# Side-chain substitutions in a minibinder against a HEPN domain-containing protein

The target was a HEPN domain-containing protein from candidate-phylum bacteria, possibly a single domain of it. The site was a largely helical surface of nonpolar and charged residues, extending to the C-terminal tail.

Target sequence: MKMVAVSQRGRKRDFFDLYWCAKNIEPLEETIKRLKVQYPTVAHDYHHILKSLVYFVDSESDPEPEIFFKASWPEVKSFFEKEVLACVGKLIIRDN

Starting minibinder, 93 residues: HLSLKELIKKLEEIKRYIEENPLSKNILNVAREVLREIEKLGNIDFKEPLKEFEEAYEEAKKKGDKEKAKDLLFEMMFYLAEALQKARRKAAQ

A model of the two together, with the target as the first chain:
Amino acid sequence: MKMVAVSQRGRKRDFFDLYWCAKNIEPLEETIKRLKVQYPTVAHDYHHILKSLVYFVDSESDPEPEIFFKASWPEVKSFFEKEVLACVGKLIIRDN
Amino acid sequence: HLSLKELIKKLEEIKRYIEENPLSKNILNVAREVLREIEKLGNIDFKEPLKEFEEAYEEAKKKGDKEKAKDLLFEMMFYLAEALQKARRKAAQ
């Protein structure tokens, strides 16, 4: 699971892979909701998941990965920042 | 005496500042107002929870360091969201 890899090790490749999945397979919000339900021991709450998705410190020293699609690291970071803010509103603040 | 709906709207305002202008002078004022209302909602005293954040954020603003300011605002947003959840649970008791 690509989101589990991001939350546990945060490699630059993991962010690129999850970015592609979010754009082409399933919206990020749906992936987060599914992870919370299916893997409760790994994903204890939405706060932990969402914080990991914008925690880029460990990945900044990684080299650019070899990828089959067009994306820059700044573009990938900007995507997660925007999506995480939207998910905070939907999954944490308005969760009722 | 803000309603929960109005409080959520102020959190959405902070989200927009993060996206559009992370160096805005108004962000801290909105954040303090939100936190005060959260404290009232849950009858909780967080004991100056934003002090170190505000110091770091003002330093980033002085340098014009948008990326550092944005990182700090994300941490603040997560803190406020957690605080709101805690206050809502306490108010429901």

Every structure, and every gain, loss or lack of change in binding, was estimated by computation rather than measured. The binder began with helices 1 and 4 facing the target. Each mutant was made from, and compared with, the best design so far. Substituted positions always belong to the binder.

## Helix 4 and its neighbors on helix 1

The first mutant changed F to Y at position 74, where the ring had packed on target V54, E81 and L85. Once this substitution was introduced, predicted binding weakened. No reliable pose emerged; the added hydroxyl may have been hard to accommodate on a mostly nonpolar patch.

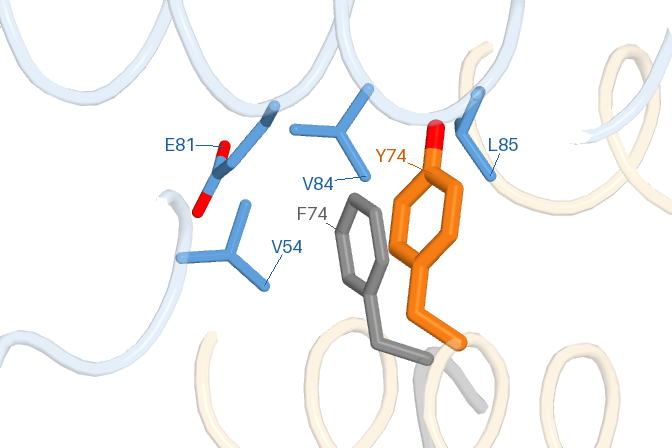
F to Y at 74, laid onto the earlier pose near target V54, E81 and L85, with the old side chain gray, the new one orange and target residues blue. Dashes in these pictures mark polar contacts in a single prediction; the text goes by what most predictions agree on, which may be fewer bonds.

The next mutant changed E to D at positions 12, 19 and 82. These glutamates had, respectively, formed a salt bridge with target R94 and packed on target L85 and H47. Together the substitutions seemed inconsequential for predicted binding and were not kept. D19 lost steady contact, but D12 and D82 preserved their interactions, suggesting that shorter acids could serve there.

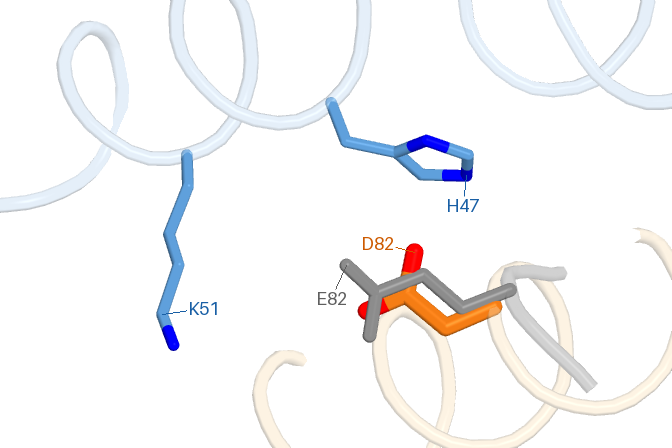
E to D at 82, with target H47 and K51.

Another mutant combined I to L at position 8, M to W at 77 and F to H at 78. I8 had touched target I93 and R94, M77 target V88, and F78 target L50, K51, V54, V84 and V88. According to the structural model, the combination decreased binding. Its placement was uncertain, and no single substitution could be blamed.

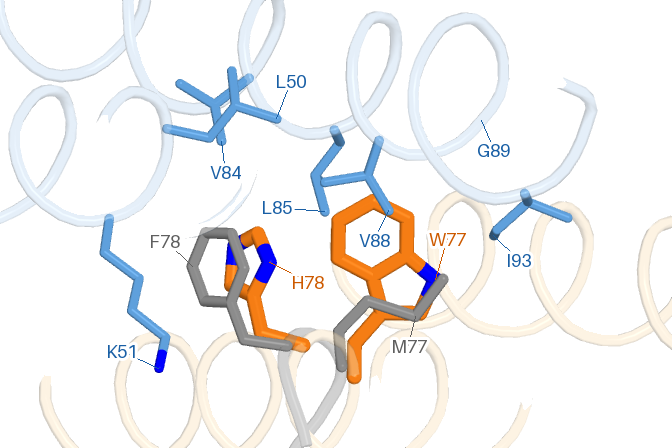
F to H at 78 and M to W at 77, laid onto the earlier pose near target L50, K51, L85 and V88.

E to Q at position 12, F to Y at 74 and F to L at 78 altered the partner of target R94 and both rings beside target V54. With these in place, the binder was predicted to bind more weakly. It had no dependable pose, perhaps reflecting both lost charge and disturbed packing.

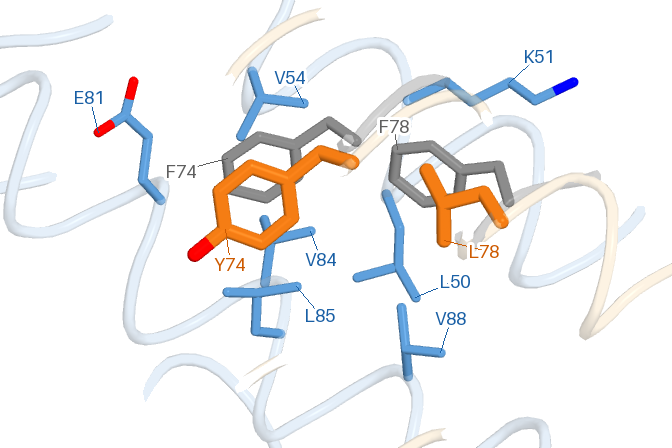
F to L at 78 and F to Y at 74, laid onto the earlier pose near target L50, V54 and L85.

L to E at position 4 replaced a helix 1 residue with no steady target contact. It appeared favorable to predicted binding, and this mutant became the best design so far. E4 only grazed target N96, while binder R88 gained a hydrogen bond to the backbone of target I92 and binder I8 left target R94. So faint a direct contact did not readily explain the gain.

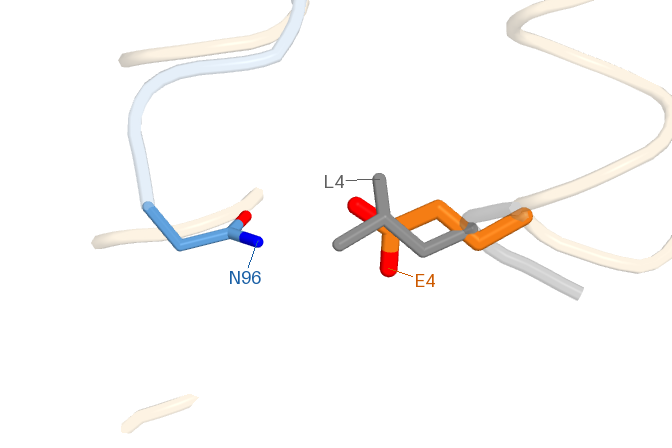
L to E at 4, with target N96.

## The nonpolar patch and its rim

One mutant combined E to I at position 19, F to R at 74 and L to N at 84. E19 and F74 had shared target L85, and L84 had rested on target I93. In the model, binding decreased sharply. No clear pose was found, plausibly because charged and polar groups had replaced nonpolar packing.

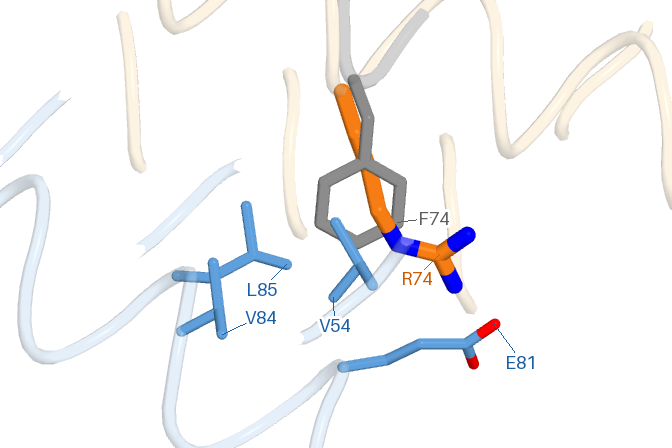
F to R at 74, laid onto the earlier pose near target V54, E81 and L85.

F to I at position 78 exchanged the ring lying across target L50, K51, V54, V84 and V88 for a branched side chain. Once it was introduced, predicted binding weakened. I78 touched target H47, L50 and K51 but none of the valines, and binder E12 lost its salt bridge. Nonpolar character alone was apparently insufficient without the ring's shape and reach.

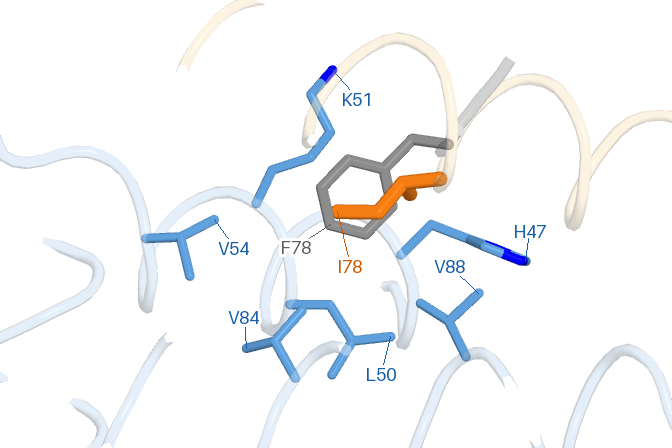
F to I at 78, with target H47, L50, K51, V54, V84 and V88.

F to Y at position 78 added a hydroxyl to that same ring. This proved highly unfavorable to predicted binding. The model could not place the binder with confidence, suggesting that the patch poorly accommodated a longer ring with a polar tip.

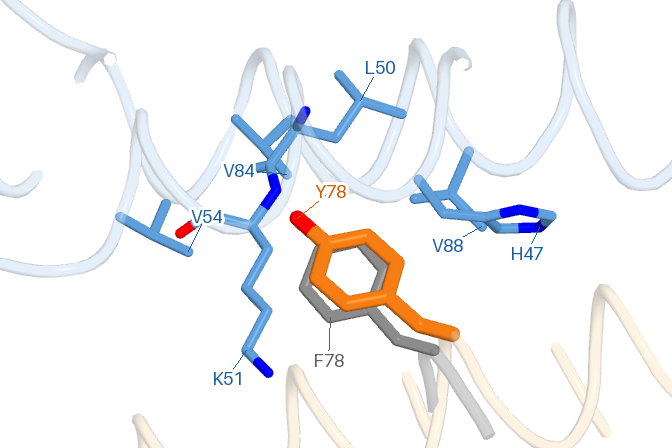
F to Y at 78, with target L50, K51, V54, V84 and V88.

L to F at position 11, K to N at 70 and R to N at 88 were tested together. L11 had packed on target I93, K70 had paired with target E81, and R88 had hydrogen-bonded to the backbone of target I92 and I93. According to the model, binding fell steeply. The pose was unresolved; asparagine may have been too short for either polar interaction, though the added bulk at 11 could also have mattered.

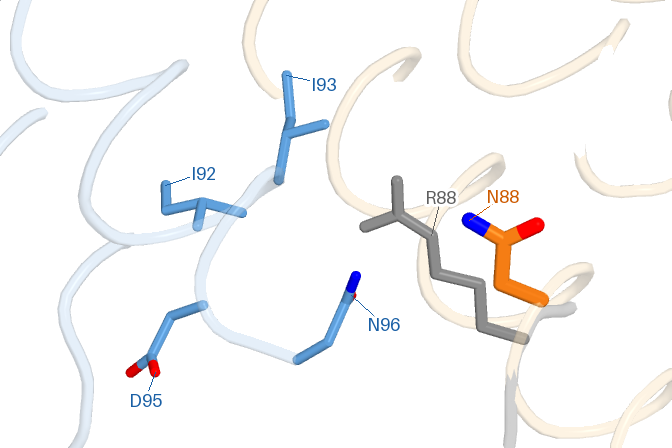
R to N at 88, with target I92, I93, D95 and N96.

A to Q at position 81 enlarged a residue that had only brushed target H47, V88, I92 and I93. The binder became neither tighter nor weaker in the prediction, and the substitution was not retained. Q81 hydrogen-bonded to target H47 and packed on target V88 and L91. Losses elsewhere, including the binder's E12 salt bridge and F78 contact with target V54, may have offset these gains.

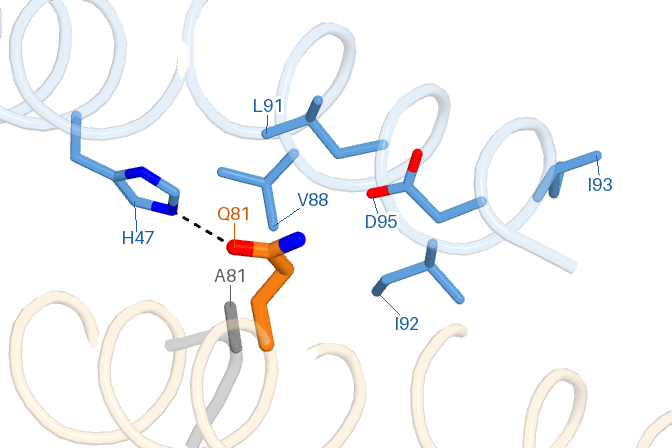
A to Q at 81, with target H47, V88, L91 and I92.

E to Y at position 12 replaced the acid paired with target R94. This seemed unfavorable to predicted binding. Y12 packed on target G89 and hydrogen-bonded to its backbone, apparently a poor exchange for the salt bridge that aspartate had preserved.

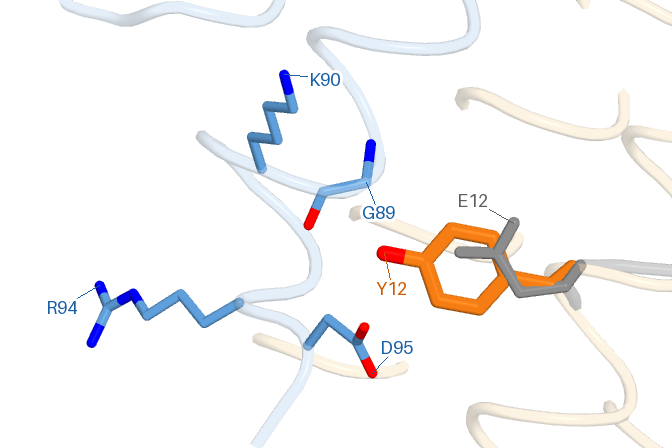
E to Y at 12, with target G89 and R94.

F to Y at position 74 was next combined with L to M at 84 and Q to R at 85. F74 had contacted target V54, E81 and L85, L84 target I93, and Q85 target I92, including its backbone. Modelled binding decreased greatly, and no reliable pose remained. Y74 had been unfavorable alone, but the others' contributions could not be separated.

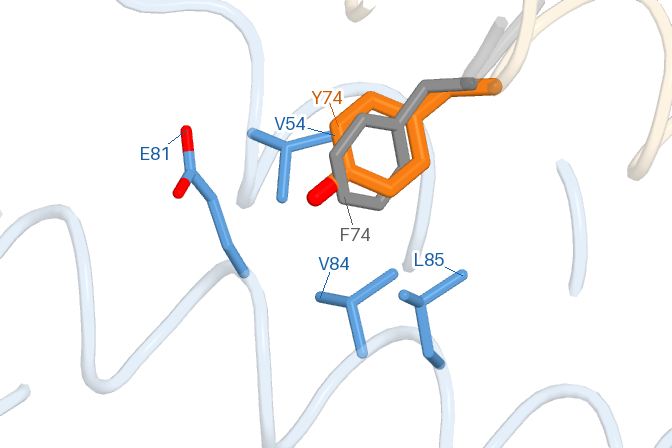
F to Y at 74, with target V54, E81, V84 and L85.

F to W at position 74, F to E at 78 and A to H at 81 changed both rings on the patch and the alanine near target I92. Once these were introduced, predicted binding weakened. The binder took a different pose, with E78 forming a salt bridge to target K2 and neither W74 nor H81 in steady contact. The original patch presumably no longer fitted this face.

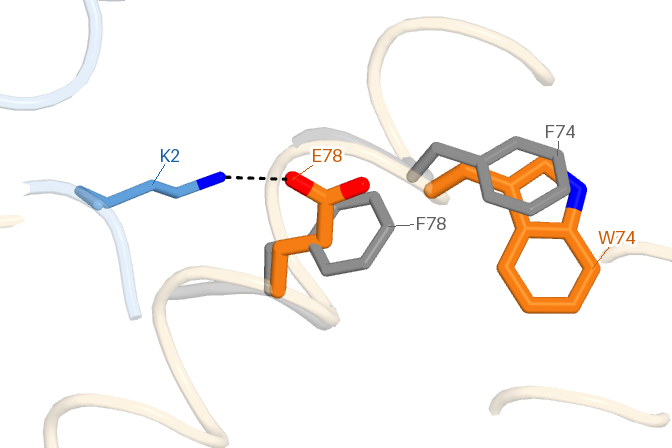
F to E at 78 and F to W at 74, with target K2 and the old binder laid onto the new pose.

L to V at position 11, E to F at 19 and F to M at 78 replaced residues touching target I93, target L85 and the patch around target L50, respectively. The set appeared strongly unfavorable to predicted binding. No convincing pose was obtained; flexible methionine may have been a poor stand-in for the ring, although it was not tested alone.

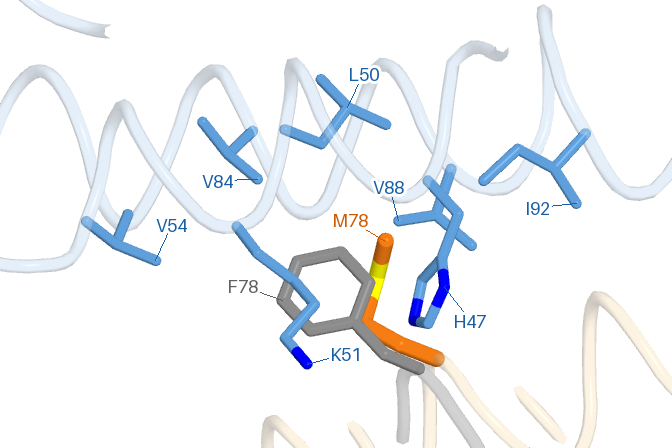
F to M at 78, with target L50, K51, V54, V84 and V88.

## Along the target's C-terminal helix

K to I at position 15 replaced a lysine packed on target L85. According to the structural model, it greatly increased binding, and the mutant became the best design so far. I15 kept that contact, binder M77 joined it, and binder I8 regained target R94, although binder F78 left target V84. An uncharged, branched side chain probably suited the leucine surface better, with no charge to bury.

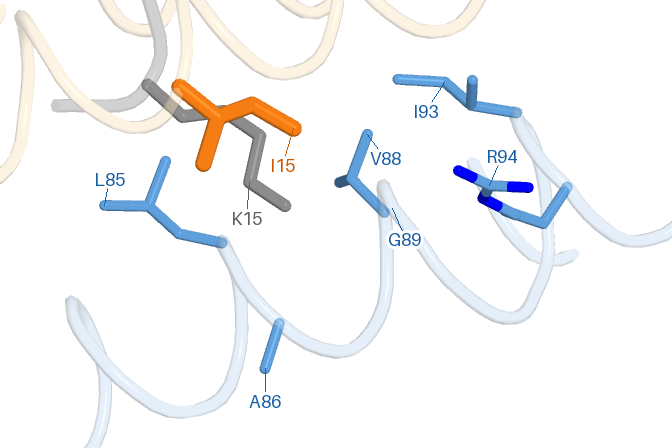
K to I at 15, with target L85, V88, G89 and I93.

The following mutant combined E to A at position 19, P to A at 22 and I to P at 27. Only E19 had made steady contact, with target L85. With these introduced, predicted binding tightened, and all three were carried forward. The pose shifted: A19 met target V88, A22 met target L85, and P27 still made no steady contact. Binder R16 gained a salt bridge to target D95 and binder L23 reached target K82, while binder I8 and L11 left target I93. The alanines may have allowed a closer approach, but no substitution was isolated.

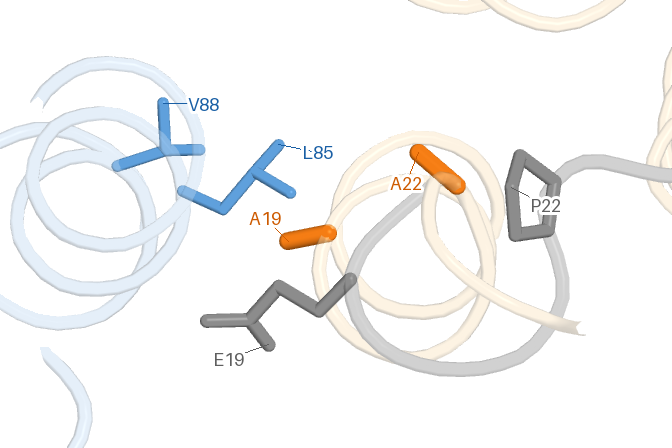
E to A at 19 and P to A at 22, with target L85 and V88 and the old binder laid onto the new pose.

I to T at position 15, L to G at 84 and R to I at 88 were then combined. I15 now packed on target I93, L84 grazed target I92, and R88 hydrogen-bonded to that residue's backbone. The combination seemed highly unfavorable to predicted binding. In a shifted pose, I88 packed on target I93, which T15 and G84 only skimmed, and binder R16 lost its salt bridge. Reduced packing, the lost hydrogen bond and a helix-weakening glycine could each have contributed.

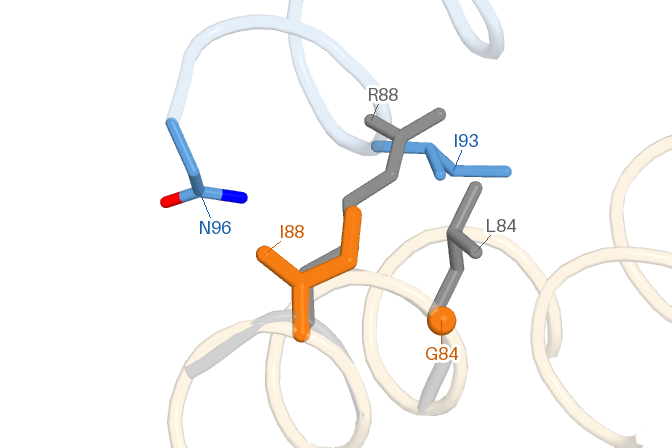
R to I at 88 and L to G at 84, with target I93 and N96 and the old binder laid onto the new pose.

F to Y at position 78 was revisited, with the ring now on target L50, K51, V54 and V84. In the model it decreased binding. Y78 hydrogen-bonded to the backbone of target L50 and retained the other packing except on target V84. The new bond apparently did not repay the cost of a hydroxyl in this patch.

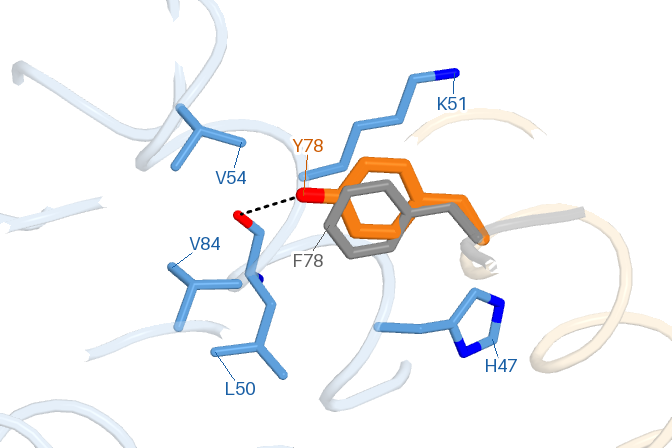
F to Y at 78, with target L50, K51, V54 and V84.

## What the predictions favor

The best design overall carried E4, I15, A19, A22 and P27. Its interface was modelled with confidence, and its predicted binding far exceeded that of the start.

Final sequence: HLSEKELIKKLEEIIRYIAENALSKNPLNVAREVLREIEKLGNIDFKEPLKEFEEAYEEAKKKGDKEKAKDLLFEMMFYLAEALQKARRKAAQ

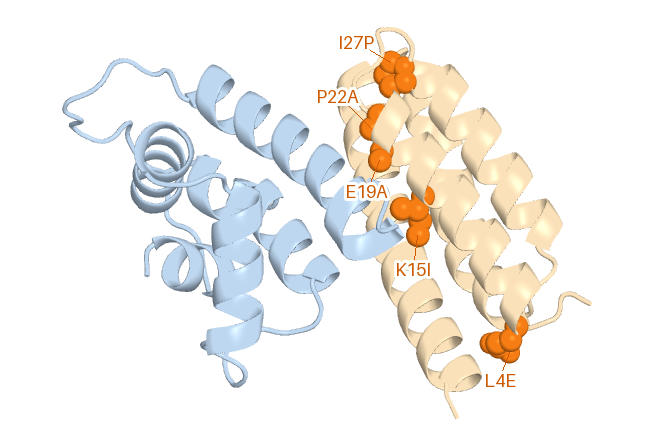
The final complex, with the target pale blue, the binder pale orange and side chains that differ from the start as orange spheres.

The predictions favored phenylalanine at binder positions 74 and 78, covering target L50, V54, V84 and L85. Every mutant that altered either ring fared worse, including single changes to tyrosine at both positions and isoleucine at 78. They also favored nonpolar isoleucine at 15, finally against target I93, and, as part of a combined change, small residues at 19 and 22 against target V88 and L85.

Around this core, the favored design used long charged side chains: binder R16, K70 and R89 paired with target D95, E81 and D45, binder E82 hydrogen-bonded to target H47 and H48, and binder R88 reached the backbone of target I92. Their individual worth was not isolated. Glutamate was preferred to leucine at 4 and to tyrosine at 12, while position 81 tolerated alanine or glutamine. Above all, the predictions argued against placing polar groups in the nonpolar patch or trading its packing for a new hydrogen bond.